# Tuning a minibinder against a bacterial protein

The target is a bacterial protein annotated as "Signal peptide prediction". Its binding site combines a short strand, neighboring helices and a proline-rich loop, with a mix of nonpolar and charged side chains.

Target sequence: MQKIREALTVCLLWLWVSPWTTVGLLIGAGSCVTGGRCQRRGHTLEFHGGLADWLLRLTPVGAIAITVGHVILGRTSAALDIARTHELVHVKQYERWGPLFVPIYFLLSAVVWFQGKDAYRDNPFEQAAYACDTPPHRRPLS

Starting minibinder, 73 residues: PFHFPDKYTEIVIDALEEMKELMKKDEDAEEVLEKMEKIFEKALEKVKNSPYVEYYLERNYREYVKEYLERNQ

Modelled complex:
Amino acid sequence: MQKIREALTVCLLWLWVSPWTTVGLLIGAGSCVTGGRCQRRGHTLEFHGGLADWLLRLTPVGAIAITVGHVILGRTSAALDIARTHELVHVKQYERWGPLFVPIYFLLSAVVWFQGKDAYRDNPFEQAAYACDTPPHRRPLS
Amino acid sequence: PFHFPDKYTEIVIDALEEMKELMKKDEDAEEVLEKMEKIFEKALEKVKNSPYVEYYLERNYREYVKEYLERNQ
Repeated sequence: MQKIREALTVCLLWLWVSPWTTVGLLIGAGSCVTGGRCQRRGHTLEFHGGLADWLLRLTPVGAIAITVGHVILGRTSAALDIARTHELVHVKQYERWGPLFVPIYFLLSAVVWFQGKDAYRDNPFEQAAYACDTPPHRRPLS
Repeated sequence: PFHFPDKYTEIVIDALEEMKELMKKDEDAEEVLEKMEKIFEKALEKVKNSPYVEYYLERNYREYVKEYLERNQ
């Protein structure tokens, strides 16, 4: 019974995020036919090399990995290892906001940019992801 | 998206990829670990001016060593 509930929950989340997860899967399929590889990690799919590597190199920030719904794209296998904890935070953000995550992401980037801040580094979604995967430099106070 | 400073990106990725390839080889485990340590130390020297990048290099190196030891014990 619990395994059926978990499978249904994952399926519903993939459907909820499905515009973006579908885009991620299409890019991933393109990666596989252009020399890349696929790997399942929990409830996400990871792809690296091929088309994924090429598209990541074209991003303005020079990203080594990116999340598109429930798909994580990396330049190489090691790039995925480096970025996985950070990108998994974005998967949870996709699951919370569904198809609206991408529009809200860009809205928040625009807001911080108009405040004179950096559209990528000061985006609250990016700050949350970096906070989960930065070196410990501050312990929680109890 | 995840971003690394451009000048360190290739150094760290290449070092970690080389380690992953060594972990696949059918060689003496002590020799593999020595080669991985040399790769790590060489890459660490190249990124020493960036504690942020140094953290990711070292964290992944230690995870690869742990994975390799668990697989070969």

All structures and binding outcomes here come from computation, and none is measured. Each step mutates the running best, initially the starting design, and only a predicted improvement is carried forward.

## Step 1

How is affinity affected by K to R at position 42 and N to D at position 49? Binder K42, in helix 2, and N49, in a loop, make no lasting target contact.

Predicted affinity shows no discernible change. The replacements also stay off the target, which probably explains why.

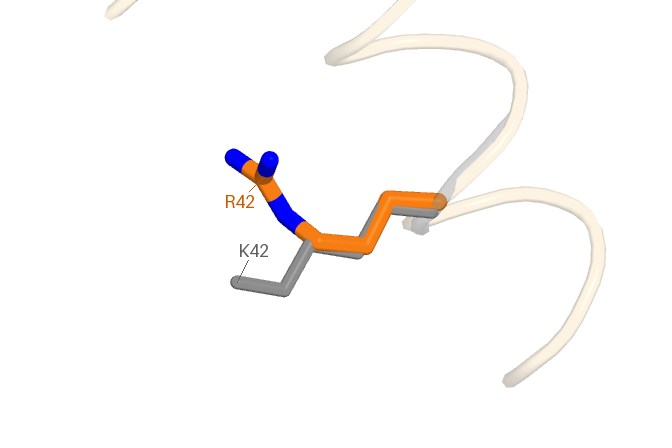
K to R at position 42, with the old side chain gray and the new one orange; target residues, blue in close-ups, are too distant to appear. Throughout, dashed lines are the polar contacts of just the one model drawn; the text follows the consensus of the predictions, so the two can differ.

## Step 2

What is the verdict on D to N at position 6 and Y to F at position 55? Binder D6, in helix 1, has no steady partner, while Y55, in helix 3, rests against target P135.

The prediction is neutral. N6 remains free, F55 only brushes target D133 and T134, and binder Y52 gains contact with target Y130. The hydroxyl at position 55 appears dispensable.

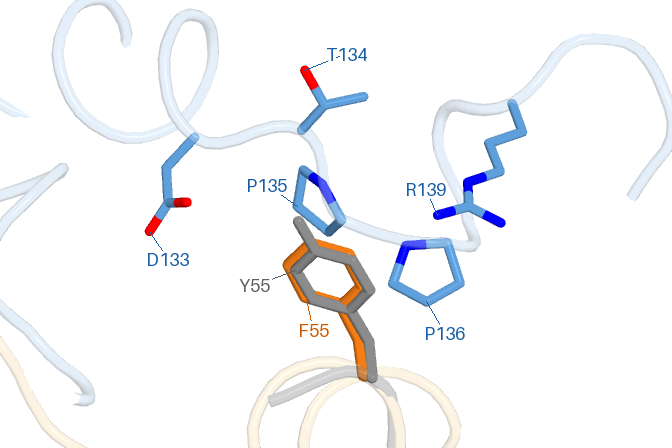
Y to F at position 55, with target D133, T134, P135, P136 and R139.

## Step 3

Keep, cut or indifferent: F to Y at position 2, Y to L at position 56 and Y to E at position 64? Binder F2, in the N-terminal loop, nestles among target I64, I82, A83, H86 and Y130. In helix 3, Y56 touches target I82 and hydrogen-bonds to D133, while Y64 hydrogen-bonds to target D81.

Cut; predicted binding worsens greatly. Y2 retains the old contacts, but L56 scarcely reaches its partners and E64 puts negative charge beside target D81. Lost packing, repulsion or a buried hydroxyl could each contribute.

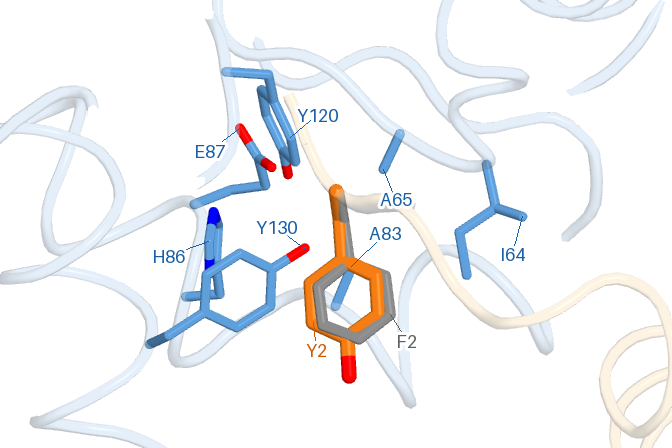
F to Y at position 2, with target residues including I64, A83, H86 and Y130.

## Step 4

Would you expect E to L at position 17 and Y to I at position 52 to help the binder engage? Binder E17, in helix 1, hydrogen-bonds to target T76 and the backbone of S77 and A78. Y52, in helix 3, grazes target Y130.

No, modelled engagement seems unaffected. L17 loses the hydrogen bonds but still lies against target T76 and A78, while I52 skims target T134. Nonpolar packing may offset the lost bonds.

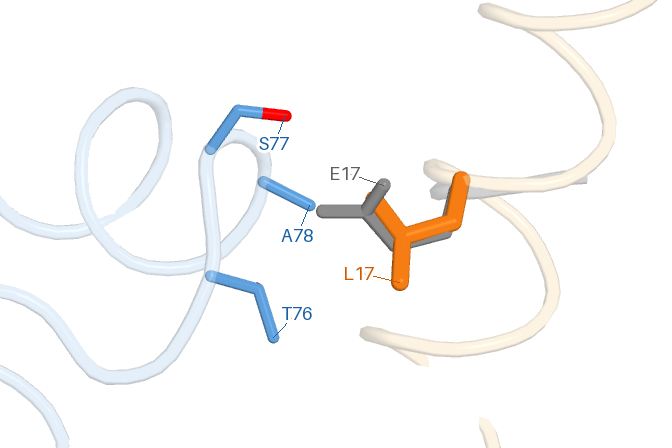
E to L at position 17, with target T76, S77 and A78.

## Step 5

Up, down or flat: where does binding go with K to S at position 20, Y to P at position 52 and N to L at position 60? Binder K20, in helix 1, touches target S77 and A78 and forms a salt bridge with D81. Y52 grazes target Y130, and N60, in helix 3, meets target D81 and I82.

Sharply down, by prediction. S20 and P52 have no steady partners, while L60 keeps the old contacts. Plausible causes are the missing salt bridge and a proline disturbing helix 3.

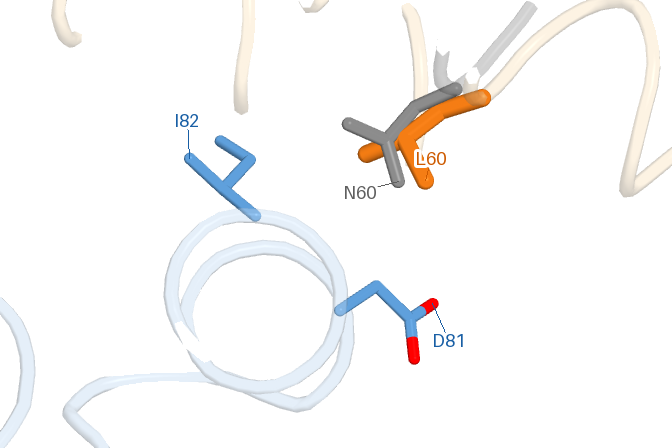
N to L at position 60, with target D81 and I82.

## Step 6

What would you expect from P to H at position 1 and R to M at position 59? Binder P1 sits against target I66 and Y120. R59, in helix 3, forms a salt bridge with target D133 and hydrogen-bonds to the I82 backbone.

Expect weaker binding, likely. H1 keeps the packing and adds backbone hydrogen bonds to target H90 and E126, but M59 disengages. Losing arginine's polar contacts may outweigh any gain at the terminus.

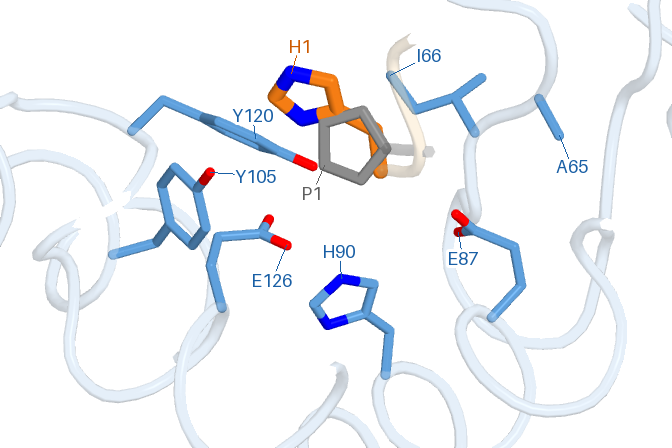
P to H at position 1, with target residues including I66, H90, Y120 and E126.

## Step 7

How does affinity respond to E to D at position 10, L to G at position 16 and Y to W at position 55? In binder helix 1, E10 pairs with target R57 and L16 leans on target I82. Y55 touches target P135.

Predicted affinity decreases. D10 switches its salt bridge to target R75, G16 only grazes target A78, and W55 stays on P135. Binder positions 16 and 60 both lose target I82, which may matter, though no mutation is isolated.

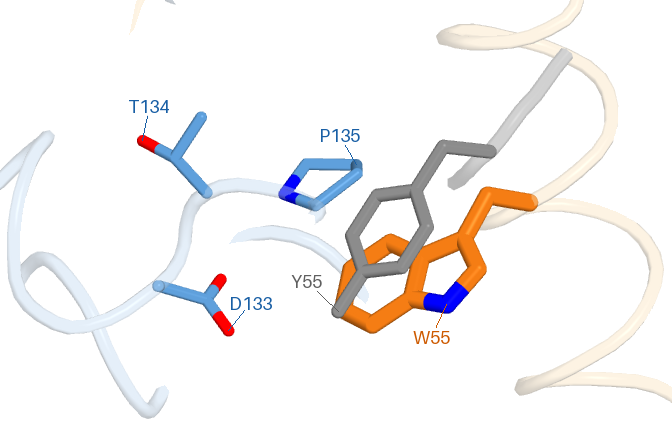
Y to W at position 55, with target D133, T134 and P135.

## Step 8

What is the verdict on P to E at position 1 and N to V at position 60? Binder P1 contacts target I66 and Y120, and N60 contacts target D81 and I82.

Neutral, as computed. Both replacements preserve that packing. E1 adds backbone hydrogen bonds but brings its charge near target E126, so gain and repulsion may cancel.

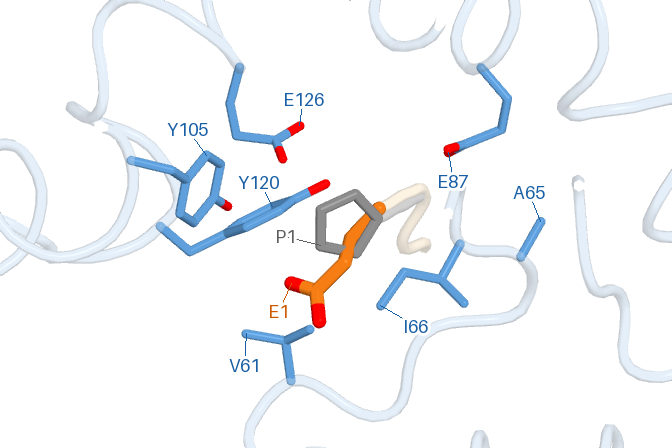
P to E at position 1, with target residues including I66, E87, Y120 and E126.

## Step 9

Keep, cut or indifferent: I to L at position 13 and L to G at position 16? Binder I13, in helix 1, touches target I64 and T76, while L16 touches target I82.

Keep; predicted binding improves, and this becomes the running best. L13 settles against target R75, T76, A78 and A79, while G16 just brushes A78. Binder P51 and Y52 also gain contacts on the target's proline-rich loop. Leucine's shape may suit its patch better, although the room left by glycine could contribute too.

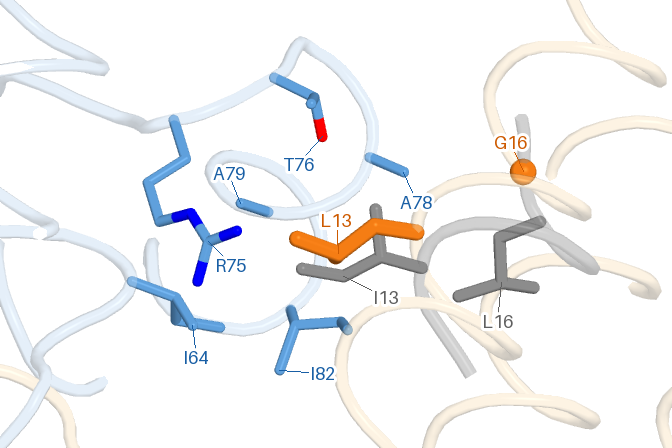
I to L at position 13 and L to G at position 16, with target I64, R75, T76, A78, A79 and I82.

## Step 10

Should E to L at position 10, L to F at position 13 and Y to H at position 52 help engagement? Binder E10 now pairs with target R57 and R75, L13 fills the patch around target A78 and A79, and Y52 lies against target P135 and P140.

No, they are predicted to hinder it severely. The binder cannot be placed reliably, so there are no contacts to explain the loss. Leucine cannot form glutamate's salt bridges and phenylalanine may be too bulky, but these explanations are conjecture.

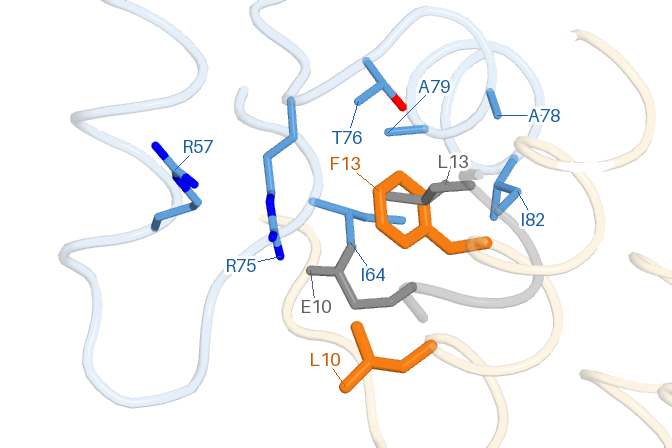
L to F at position 13 and E to L at position 10, with target residues including R57, R75, A78 and A79.

## Step 11

Up, down or flat with Y to W at position 55, E to M at position 63 and L to I at position 69? In binder helix 3, Y55 touches target P135 and P136, while E63 and L69 have no steady partners.

Predicted binding goes up, and all three mutations join the running best. W55 spans target D133 through P136, M63 reaches target D81, and I69 stays free. A broader ring and the removal of negative charge near D81 may both help. Tryptophan also appears in the losing step 7, so it cannot simply take the credit.

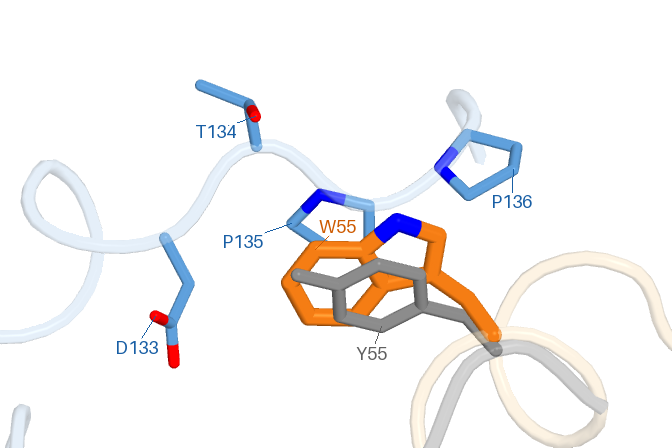
Y to W at position 55, with target D133, T134, P135 and P136.

## Step 12

What would you expect from F to Y at position 2, K to W at position 20 and Y to W at position 64? Binder F2 occupies the pocket by target H86. K20 hydrogen-bonds to target S77 and pairs with D81, which also accepts a hydrogen bond from binder Y64.

Expect much weaker binding. Y2 keeps the pocket contacts and W64 still bonds to target D81, but W20 merely rests on S77. Binder E67 also comes near D81. The lost salt bridge, charge repulsion and added pocket hydroxyl are all possible causes.

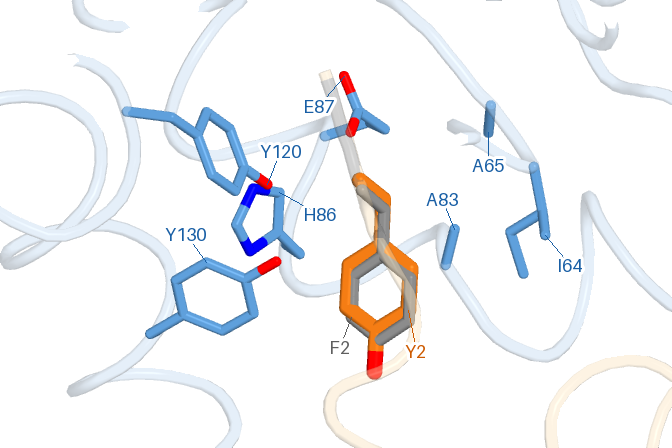
F to Y at position 2, with target residues including I64, A83, H86 and Y130.

## Step 13

What happens to affinity with D to L at position 6, L to A at position 13 and E to A at position 17? Binder D6 is free, and L13 touches target R75, A78 and A79. E17 hydrogen-bonds to the target backbone at S77 and A78.

Predicted affinity falls steeply. L6 skims target R75, A13 retains only A78, and A17 loses contact. Binder E10 also loses its bridge to R75. The alanines probably leave helix 1 too little to grip with.

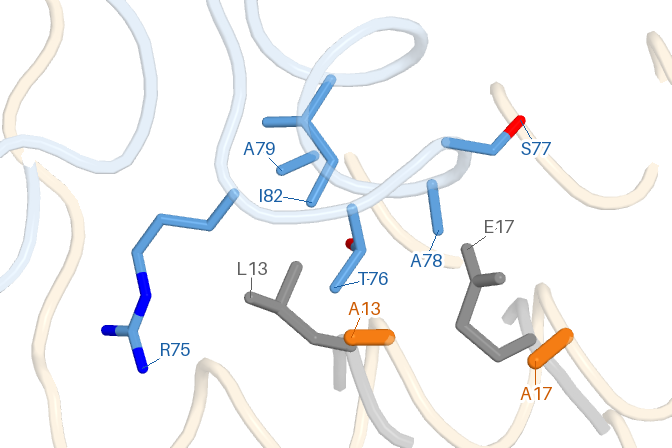
L to A at position 13 and E to A at position 17, with target R75 through A79 and I82.

## Step 14

What is the verdict on E to Q at position 17 and R to H at position 59? Binder E17 bonds to the backbone of target S77 and A78, and R59 holds target D133 and the I82 backbone.

Strongly detrimental, by prediction. Q17 keeps only the bond to A78, and H59 has no steady partner. Since leucine is tolerated at position 17 in an earlier background and step 6 also removes R59, losing arginine is the likelier cause, though unproven.

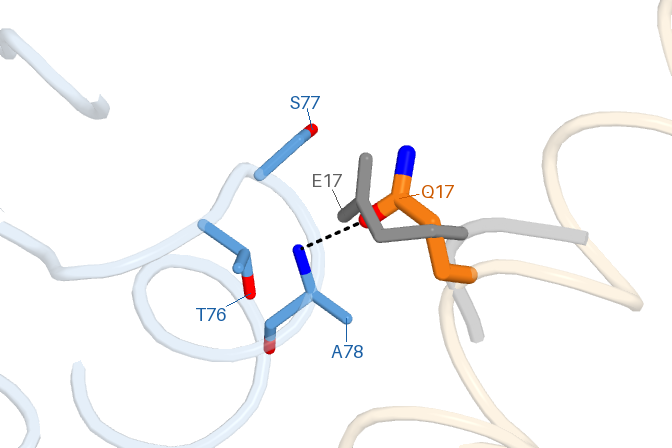
E to Q at position 17, with target T76, S77 and A78.

## Step 15

Keep, cut or indifferent: F to I at position 2, H to M at position 3 and P to W at position 51? Binder F2 fills its pocket and pairs with the backbone of target I64 and A65. H3 hydrogen-bonds to target V61, Y120 and Y130, while P51, in helix 3, touches target P136.

Cut; modelled binding is far worse. I2 loses target A65, I82 and Y130. M3 lies against target V61, A63 and Y120 without hydrogen bonds, and W51 meets target R138 and R139. A loosened N-terminal anchor is a plausible explanation.

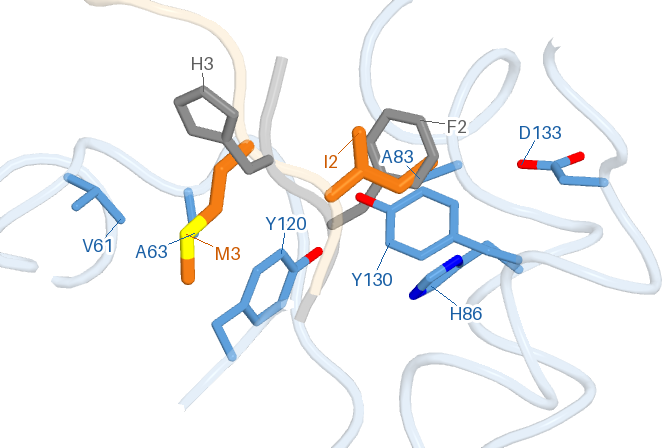
F to I at position 2 and H to M at position 3, with target residues including V61, H86, Y120 and Y130.

## Step 16

Would T to S at position 9, L to I at position 13 and Y to H at position 52 help engagement? Binder T9, in helix 1, grazes target I64 and R75. L13 contacts target R75, A78 and A79, and Y52 contacts target P135 and P140.

No, predicted engagement suffers greatly. S9 remains marginal, I13 trades target A78 for I64, and H52 leaves the prolines. Lost loop packing and a changed fit at position 13 may both count, although replacing Y52 is tolerated in step 4, before it engages those prolines.

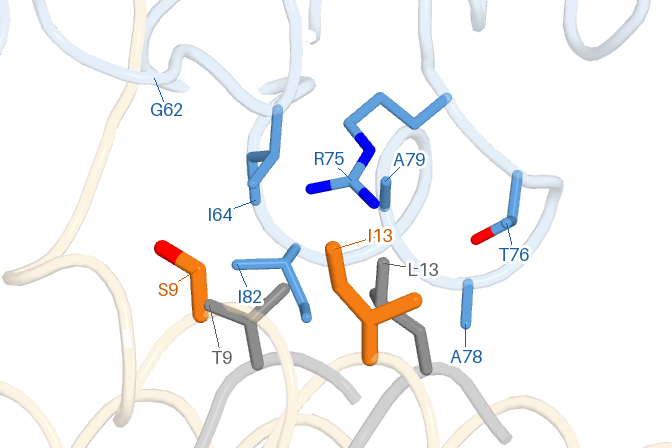
L to I at position 13 and T to S at position 9, with target residues including G62, I64, R75, A78 and A79.

## The overall best design

The best predicted design comes from step 11. It carries I to L at position 13, L to G at position 16, Y to W at position 55, E to M at position 63 and L to I at position 69, and its interface is modelled with confidence.

Final sequence: PFHFPDKYTEIVLDAGEEMKELMKKDEDAEEVLEKMEKIFEKALEKVKNSPYVEWYLERNYRMYVKEYIERNQ

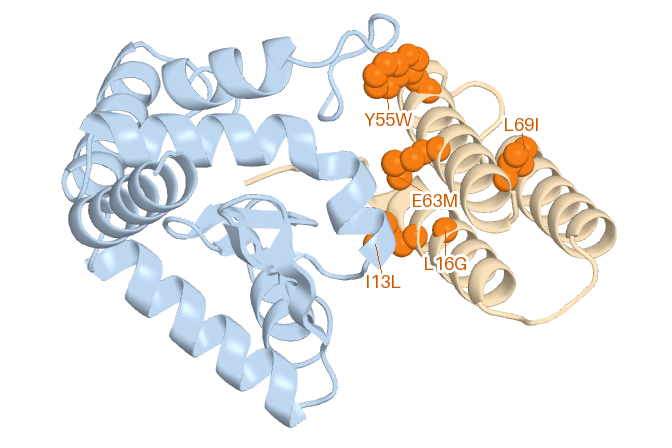
The final complex, with the target pale blue, the binder pale orange and side chains that differ from the start as orange spheres.

## What this target wants

The predictions favor an N-terminal anchor, with binder F2 in the pocket around target H86 and binder H3 making hydrogen bonds beside it. On helix 1, they favor glutamate at position 10 facing target R57 and R75, leucine at 13 together with glycine at 16, and lysine at 20 paired with target D81. Position 17 appears to need a side chain that reaches target T76, as glutamate and leucine do.

On helix 3, they favor aromatic rings at positions 52 and 55 against the target's prolines, binder Y56 and R59 bonded to target D133, and uncharged M63 and Y64 beside target D81.

They argue against placing negative charge near target D81, removing binder K20 or R59, or replacing F2 or L13. Because every mutation is tried alongside others, these preferences for single positions remain inferences.